User: What is the target, and where does the antibody sit on it?

Expert: It is a SpoIIAA-like protein from Stigmatella, possibly a single domain of it. The site spans two helical stretches and the strand and loop between them in sequence.

User: Here is the target: MERQFGQHTIAFEAPDIVRFVFRGDIEPKDQQGMHDFVEELHARHGLLYLLGDLRLGTGLSPETRKRLGHAPTHVPYKAMVFFGASFSMRTLFNMLNRAYVLMSRTTVSTVFVETEQEAREWISQQRALPPSG

And here is the starting antibody Fv: VH: EVQLQESGPSLVKPSQTLSLTCSVTGDSVTSGDWSWIRKFPGNKLEYMGYIDYDGDTNYHPSLKSRISITRDTSKNQYYLQLNSVTTEDTATYYCARLGRGYWGQGTSVTVSS VL: DIVLTQSPATLSVTPGDSVSLSCRASQSVDANLHWYQQKSHESPRLLIKYAFMRASGIPSRFSGSGSGTDFTLSINSVETEDFGMYFCQQDGGLPITFGGGTKLEIK

Predicted structure:
């Protein structure tokens, strides 16, 4: 199942991966559509791994950044794994994710890897880890 | 096979500018983020900064006033300039592609009178 | 800056011993923590990336664990080629920082 929001693509991969392909900046309309689709997937499949392709992403529009000052109600992710980000994009997304986690009062790991293969391997190995106490 | 090689002076006087070159083969200096790291006597590593695929730079805040990282894509090289050096800048300097685990051999630089 | 504190500073062992090296971050870096080995007169060698993934060509006696602020590098049955310096490095926040290192030396 795949949907497009602006130039961005979201695809569900059973059982629990949601794959994002980012192209350019995320606009407020795109963010709302992506949020709504992820909520639909979460309701059907539980917590998800976000697999984010940042090779063509440039970040958030100024309008989208202003909207992130609002606390989210919940986080539908087990972990968020991004690949293909530059250092500057990694830094931006780490700052945004930490603010998001702090405001939502949840614990969700964010990790940045080099390639899609590394991202998928990280998710596979994360699933195999014993639950932490 | 990707290889990185540092070159430059091994001795620099205090208050001068340290200039180093990283020559890259097997990959393009525009393919990602390319970094400078240094190792002090006593085995302390310090990340200095990088130049990204667009040519934008990011520097460690403690070095921001005196560091410059640039590149020459036609030579497939990138460069470190560190102004106003002191004896505390004595270190082994590495160029690196951290996300891929590629490092140069390192070049030892002594700052002394 | 995110401070990475490694302990112990020096670890003296006999080949065949199993050891654990600690890295503690001053604030969460999630799984963005990497381990390097550096022997005398060599460049750092990437051992473990993203807390627990062995880099290509790294022997299975090396493993990593941890998340957030507390991380461990384990070496099962130390070999003579394993002696040297070990550094943790984080890229979960800027600036990128390294730990102070643990020296693994022969007893």
């Amino acid at each position: 199942m795949e949907r497009q929001f602006g130039q961005h693509t979201i695809a569900f991969e059973a059982p629990d991966i949601v794959r994002f392909v980012f192209r350019g900046d995320i606009e407020p309309k795109d963010q709302q559509g992506m949020h709504d689709f992820v909520e639909e997937l979460h309701a059907r499949h539980g917590l998800l791994y976000l697999l984010g392709d940042l090779r063509l992403g440039t970040g958030l529009s100024p309008e989208t950044r202003k909207r992130l000052g609002h606390a989210p109600t919940h986080v539908p992710y087990k972990a968020m794994v991004f690949f293909g980000a530059s250092f500057s994009m990694r830094t931006l997304f780490n700052m945004l994710n930490r603010a998001y986690v702090l405001m939502s009062r949840t614990t969700v790991s964010t990790v940045f890897v080099e390639t899609e293969q590394e991202a998928r391997e990280w998710i596979s190995q994360q699933r195999a880890l014993p639950p932490s106490g | 096979e990707v290889q990185l090689q540092e070159s430059g002076p091994s001795l620099v006087k205090p208050s001068q500018t340290l200039s180093l070159t990283c020559s890259v083969t097997g990959d393009s200096v525009t393919s990602g983020d390319w970094s400078w790291i240094r190792k002090f006597p006593g085995n302390k590593l310090e990340y200095m900064g990088y130049i990204d695929y667009d040519g934008d730079t990011n520097y460690h805040p403690s070095l921001k006033s005196r560091i410059s990282i640039t590149r020459d894509t036609s030579k497939n090289q990138y460069y470190l300039q560190l102004n106003s050096v002191t004896t505390e800048d004595t270190a082994t300097y590495y160029c690196a592609r951290l996300g891929r685990g590629y490092w140069g051999q390192g070049t030892s630089v002594t700052v002394s009178s | 800056d995110i401070v990475l504190t490694q302990s112990p500073a020096t670890l003296s062992v006999t080949p065949g011993d199993s050891v654990s090296l600690s890295c503690r971050a001053s604030q969460s870096v999630d799984a963005n923590l990497h381990w390097y080995q550096q022997k005398s007169h060599e460049s750092p060698r990437l051992l473990i990336k993203y807390a627990f993934m062995r880099a290509s060509g790294i022997p299975s006696r090396f493993s990593g664990s941890g998340s957030g602020t507390d991380f461990t590098l384990s070496i099962n049955s130390v070999e003579t080629e394993d002696f040297g310096m070990y550094f943790c490095q984080q890229d979960g926040g800027l600036p990128i920082t390294f730990g102070g290192g643990t020296k693994l030396e022969i007893k």

How should I read the results?

Expert: Every structure and binding effect here is predicted by computation, and none is measured in a laboratory. HC and LC mark the antibody's heavy and light chains, numbered sequentially along each chain and not by an antibody scheme. Each candidate is compared with the parent, the best design so far.

User: What happens with LC methionine 53 to leucine, in CDR-L2?

Expert: The mutation is computed to be unfavorable, so the parent stays. LC Met53 rests against target Glu121 and Trp122, and leucine does too. The contacts leave the decline unexplained, though a branched side chain may fit less comfortably than flexible methionine.

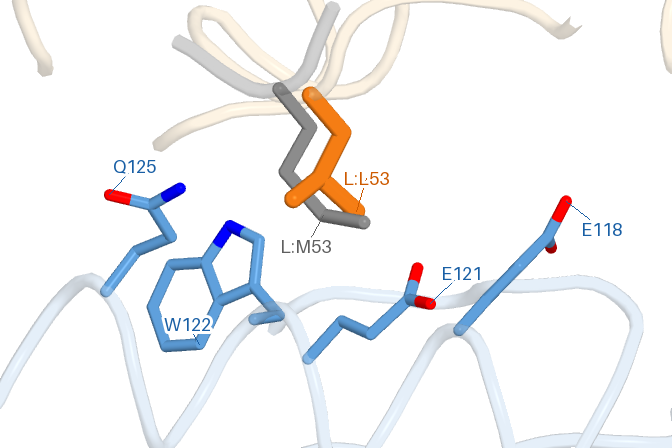
LC methionine 53 to leucine near target Glu118, Glu121, Trp122 and Gln125, with the old side chain gray, the new one orange and the target blue. Dashes in these pictures mark polar contacts in a single prediction; the discussion ignores those that don't recur across predictions.

User: And LC aspartate 30 to lysine, in CDR-L1?

Expert: This candidate underperforms badly in silico and is dropped. LC Asp30 lies against target Ser109 and Thr110 and hydrogen-bonds to the Thr110 backbone. With lysine, no reliable binding arrangement is predicted. A long, positive side chain may be unwelcome here, perhaps because target Arg98 is in the vicinity.

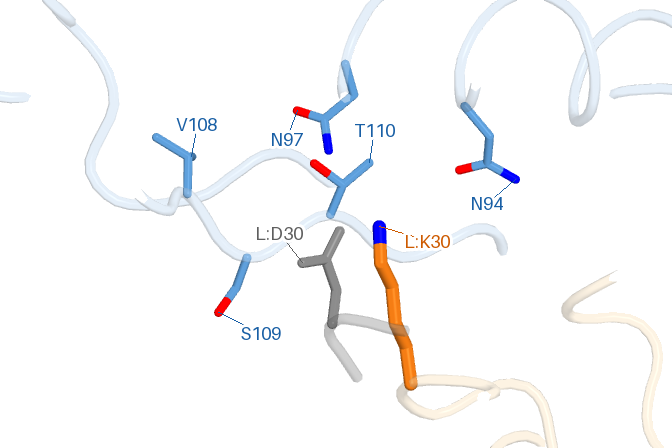
LC aspartate 30 to lysine, with target Asn94, Asn97, Ser109 and Thr110.

User: What about LC phenylalanine 52 to asparagine, in CDR-L2?

Expert: The modelled interface deteriorates sharply, and the parent stands. LC Phe52 covers target Trp122, Gln125 and Leu129 on a helix and just beyond it. The asparagine variant cannot be placed on the target with confidence. A small polar amide is probably a poor substitute for a ring against tryptophan and leucine.

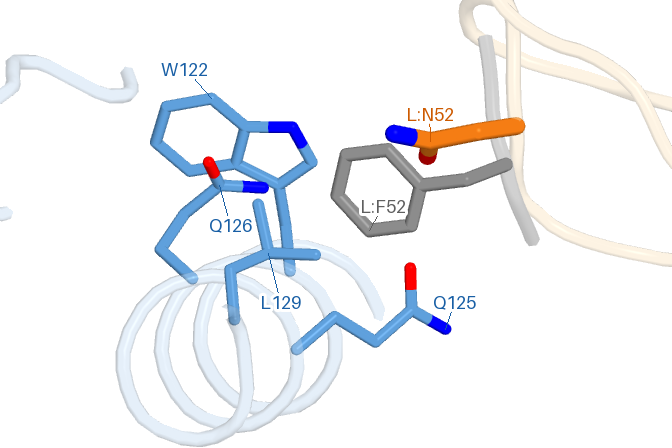
LC phenylalanine 52 to asparagine, with target Trp122, Gln125, Gln126 and Leu129.

User: How does LC serine 28 to arginine, in CDR-L1, fare?

Expert: It is superior by the score and becomes the parent. Both residues hydrogen-bond to target Arg98 through their own backbone, so the new side chain offers no obvious explanation. Elsewhere, LC Tyr50 gains a hydrogen bond to target Glu118 and, through its backbone, to Trp122, while LC Asp30 stops packing against Thr110. The benefit may come from a small resettling of the interface.

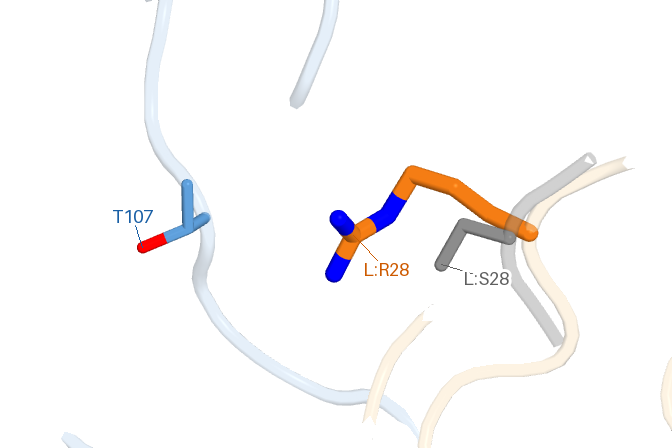
LC serine 28 to arginine, with target Thr107.

User: What does LC tyrosine 50 to aspartate do in CDR-L2?

Expert: It is computed to be strongly unfavorable and is not kept. Besides making those hydrogen bonds, LC Tyr50 nestles against target Val111, Val113 and Trp122. Aspartate leaves the complex without a dependable pose. It removes the ring from a hydrophobic patch and brings negative charge toward target Glu118, and either could hurt.

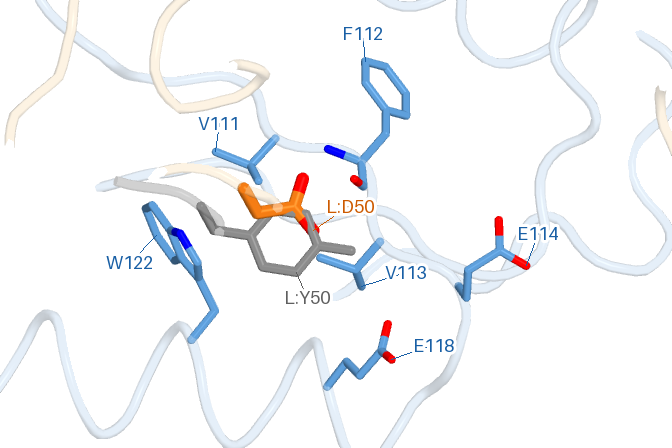
LC tyrosine 50 to aspartate, with target Val111, Val113, Glu118 and Trp122.

User: Suppose HC tyrosine 53 to asparagine, in CDR-H2, comes with HC arginine 97 to glutamate, in CDR-H3?

Expert: The pair is far inferior by the score, and neither is retained. HC Tyr53 leans on target Ser86, whereas asparagine finds no lasting partner. HC Arg97 forms a salt bridge with target Glu114, whereas glutamate sets like charges side by side. The HC Arg100 bridge to Glu114 also disappears, although LC Met53 gains contact with target Gln125. Repulsion is a plausible cause, but the mutations are not tested separately.

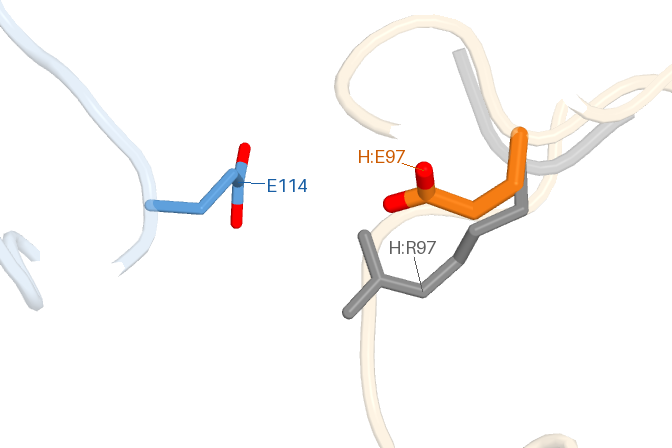
HC arginine 97 to glutamate, with target Glu114.

User: And LC tyrosine 50 to isoleucine?

Expert: The modelled interface deteriorates severely, so tyrosine stays. Its packing on target Val111, Val113 and Trp122 gives way to an uncertain placement of the antibody. Since isoleucine and aspartate both fare poorly, hydrophobicity alone seems insufficient. The position probably needs the broad ring, perhaps with the hydroxyl that can bond to target Glu118.

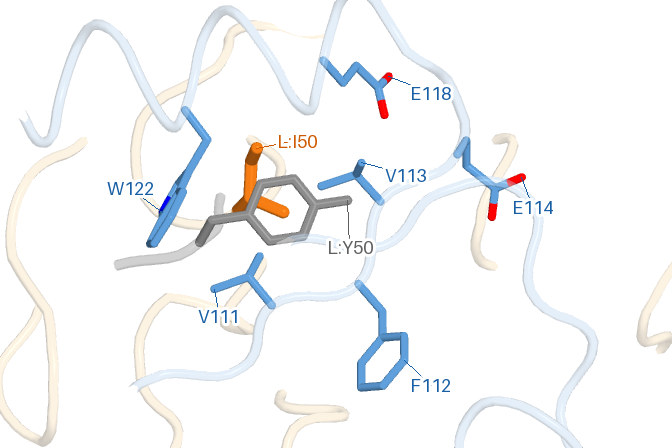
LC tyrosine 50 to isoleucine, with target Val111, Val113, Glu118 and Trp122.

User: What about LC glutamine 27 to threonine with LC aspartate 30 to phenylalanine, both in CDR-L1?

Expert: This candidate outperforms the parent in silico and replaces it, keeping LC Arg28. Position 27 only grazes target Arg98 before and after. LC Phe30 gives up aspartate's contact with target Ser109 and its bond to the Thr110 backbone, and instead packs against Asn94, Asn97, Thr110 and Phe112, spanning helix and strand.

Around it, LC Ala31 forms a backbone-to-backbone hydrogen bond with target Thr110, LC Asn32 settles against Phe112, and LC Met53 reaches Gln125. In exchange, LC Ala31 leaves target Trp122, LC Asn32 loses its bond to the Thr110 backbone, and LC Gly92 loses its bond to Asn94. A neutral ring plausibly fills this space better than aspartate or lysine, but the gain belongs to the pair.

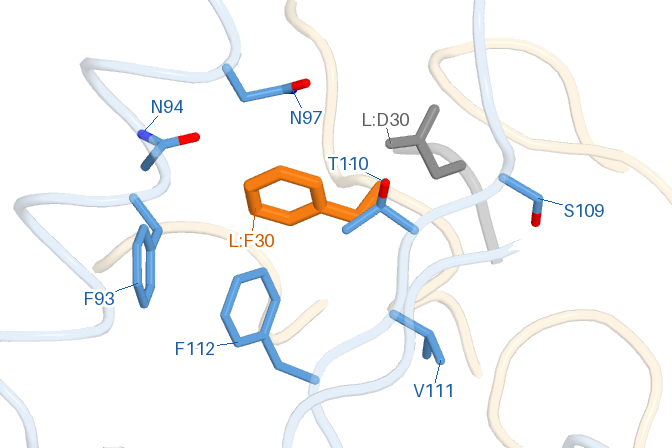
LC aspartate 30 to phenylalanine, with target Asn94, Asn97, Thr110 and Phe112.

User: How does LC methionine 53 to leucine behave in this parent?

Expert: It underperforms in silico, and methionine remains. LC Met53 now touches target Glu121, Trp122 and Gln125, while leucine misses Trp122. That loss cannot be the whole story, because leucine also scores lower in the starting design, where it keeps the contact. Methionine's length and flexibility may simply suit this helix face better.

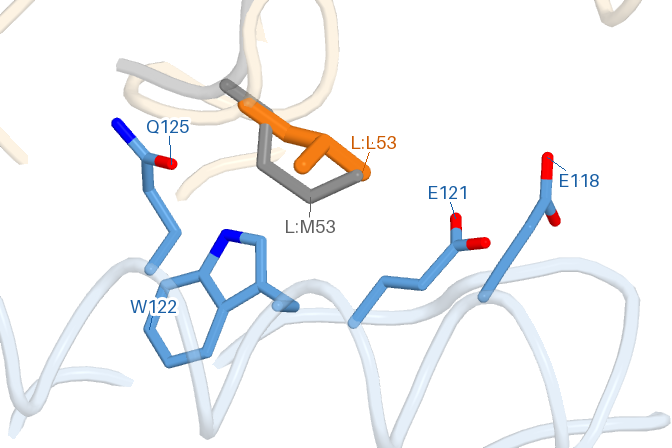
LC methionine 53 to leucine, with target Glu121, Trp122 and Gln125.

User: And LC alanine 31 to asparagine, in CDR-L1, together with LC methionine 53 to leucine?

Expert: The combination is computed to be highly unfavorable and is discarded. LC Asn31 keeps alanine's contact with target Val111 but lacks the backbone hydrogen bond to Thr110. LC Leu53 again misses target Trp122. The drop exceeds that of leucine alone, perhaps because the grip on both strand and helix is disturbed.

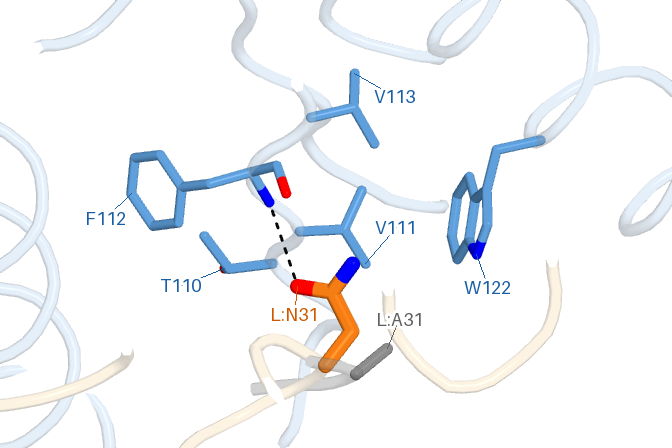
LC alanine 31 to asparagine, with target Thr110, Val111 and Trp122.

User: What comes of HC aspartate 56 to asparagine, in CDR-H2?

Expert: It is about level by the score, so the parent is unchanged. HC Asp56 has no consistent target partner, and asparagine merely brushes target Phe87. HC Asp33 gains a salt bridge with target Arg90 and LC Arg28 a backbone hydrogen bond to Asn97, while LC Phe30 slips off Asn94 and LC Leu94 off Phe87. These shifts may cancel out.

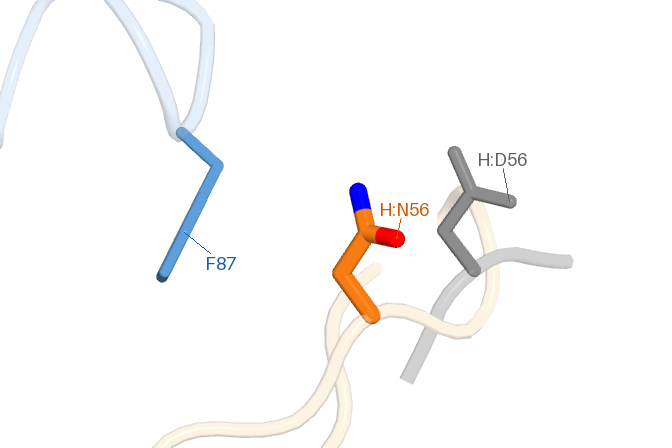
HC aspartate 56 to asparagine, with target Phe87.

User: What about LC methionine 53 to leucine with LC leucine 94 to isoleucine, in CDR-L3?

Expert: By the score this candidate is much inferior, and the parent holds. LC Leu53 once more lacks methionine's contact with target Trp122. LC Ile94 keeps leucine's packing on target Phe87 and adds Thr91. The contacts do not explain so large a fall, and isoleucine's own effect is not isolated.

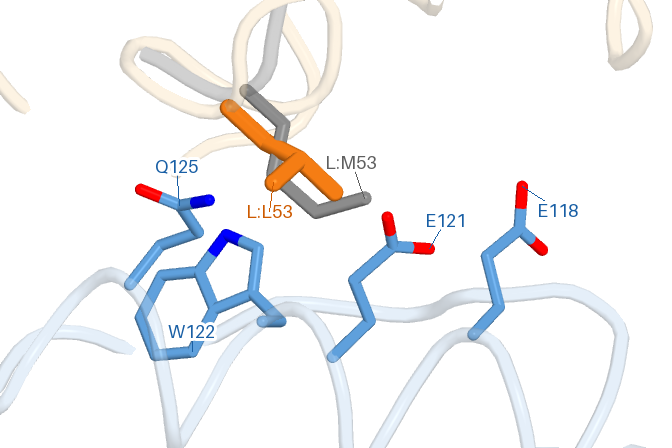
LC methionine 53 to leucine, with target Glu121, Trp122 and Gln125.

User: And LC alanine 31 to asparagine alone?

Expert: The modelled interface is essentially no better or worse, so alanine stays. LC Asn31 preserves the backbone bond to target Thr110 and the contact with Val111, and also reaches Trp122. Asparagine itself therefore seems tolerated, and its poor showing with LC Leu53 appears to depend on the combination.

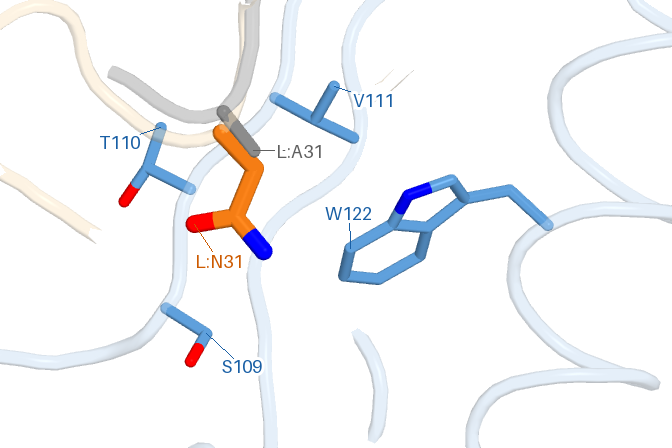
LC alanine 31 to asparagine, with target Ser109, Thr110, Val111 and Trp122.

User: What does LC glycine 93 to glutamine do in CDR-L3?

Expert: It is computed to be roughly neutral and is not adopted. LC Gly93 makes no persistent contact, and glutamine only skims target Asn94 and Arg98. There seems to be room for a side chain but little for it to hold.

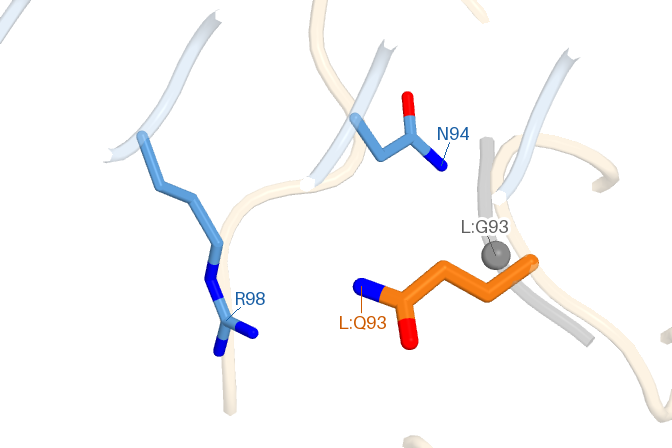
LC glycine 93 to glutamine, with target Asn94 and Arg98.

User: Which design is best overall?

Expert: The one carrying LC glutamine 27 to threonine, serine 28 to arginine and aspartate 30 to phenylalanine. It far outperforms the start in silico, although confidence in its predicted interface is only moderate.

Its sequence is: VH: EVQLQESGPSLVKPSQTLSLTCSVTGDSVTSGDWSWIRKFPGNKLEYMGYIDYDGDTNYHPSLKSRISITRDTSKNQYYLQLNSVTTEDTATYYCARLGRGYWGQGTSVTVSS VL: DIVLTQSPATLSVTPGDSVSLSCRASTRVFANLHWYQQKSHESPRLLIKYAFMRASGIPSRFSGSGSGTDFTLSINSVETEDFGMYFCQQDGGLPITFGGGTKLEIK

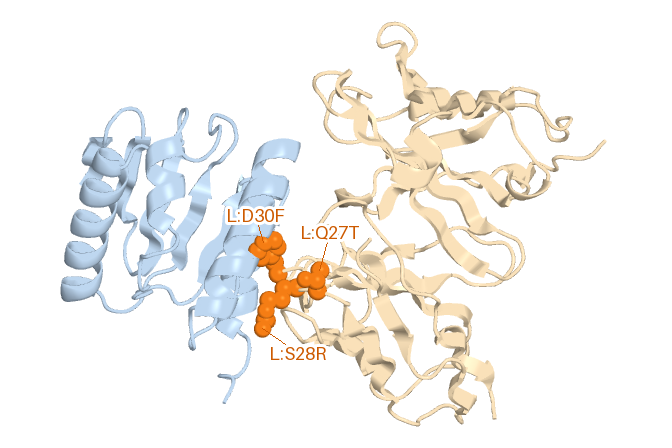
The whole final complex, with the target pale blue, the antibody pale orange and the side chains that differ from the start as orange spheres.

User: So what does this target want from a binder?

Expert: The predictions favor covering the patch around target Trp122, with tyrosine at LC 50 against Val111 and Val113, phenylalanine at LC 52 toward Leu129, and methionine at LC 53 along Glu121 and Gln125. They also favor LC Phe30 between target Asn97 and Phe112, at least alongside LC Thr27, and LC Arg28, which lies against target Val101 in the final model.

That model has LC Ala31 and Asn32 hydrogen-bonded to the target strand's backbone, and LC Leu94 on target Phe87. Positive side chains, HC Arg97, HC Arg100 and LC Lys49, meet the acidic patch of target Glu114 and Glu118.

The predictions argue against replacing the rings at LC 50 and 52 with smaller side chains, against leucine at LC 53 and lysine at LC 30, and probably against negative charge facing target Glu114. The substitutions tried singly at HC 56, LC 31 and LC 93 make little computed difference.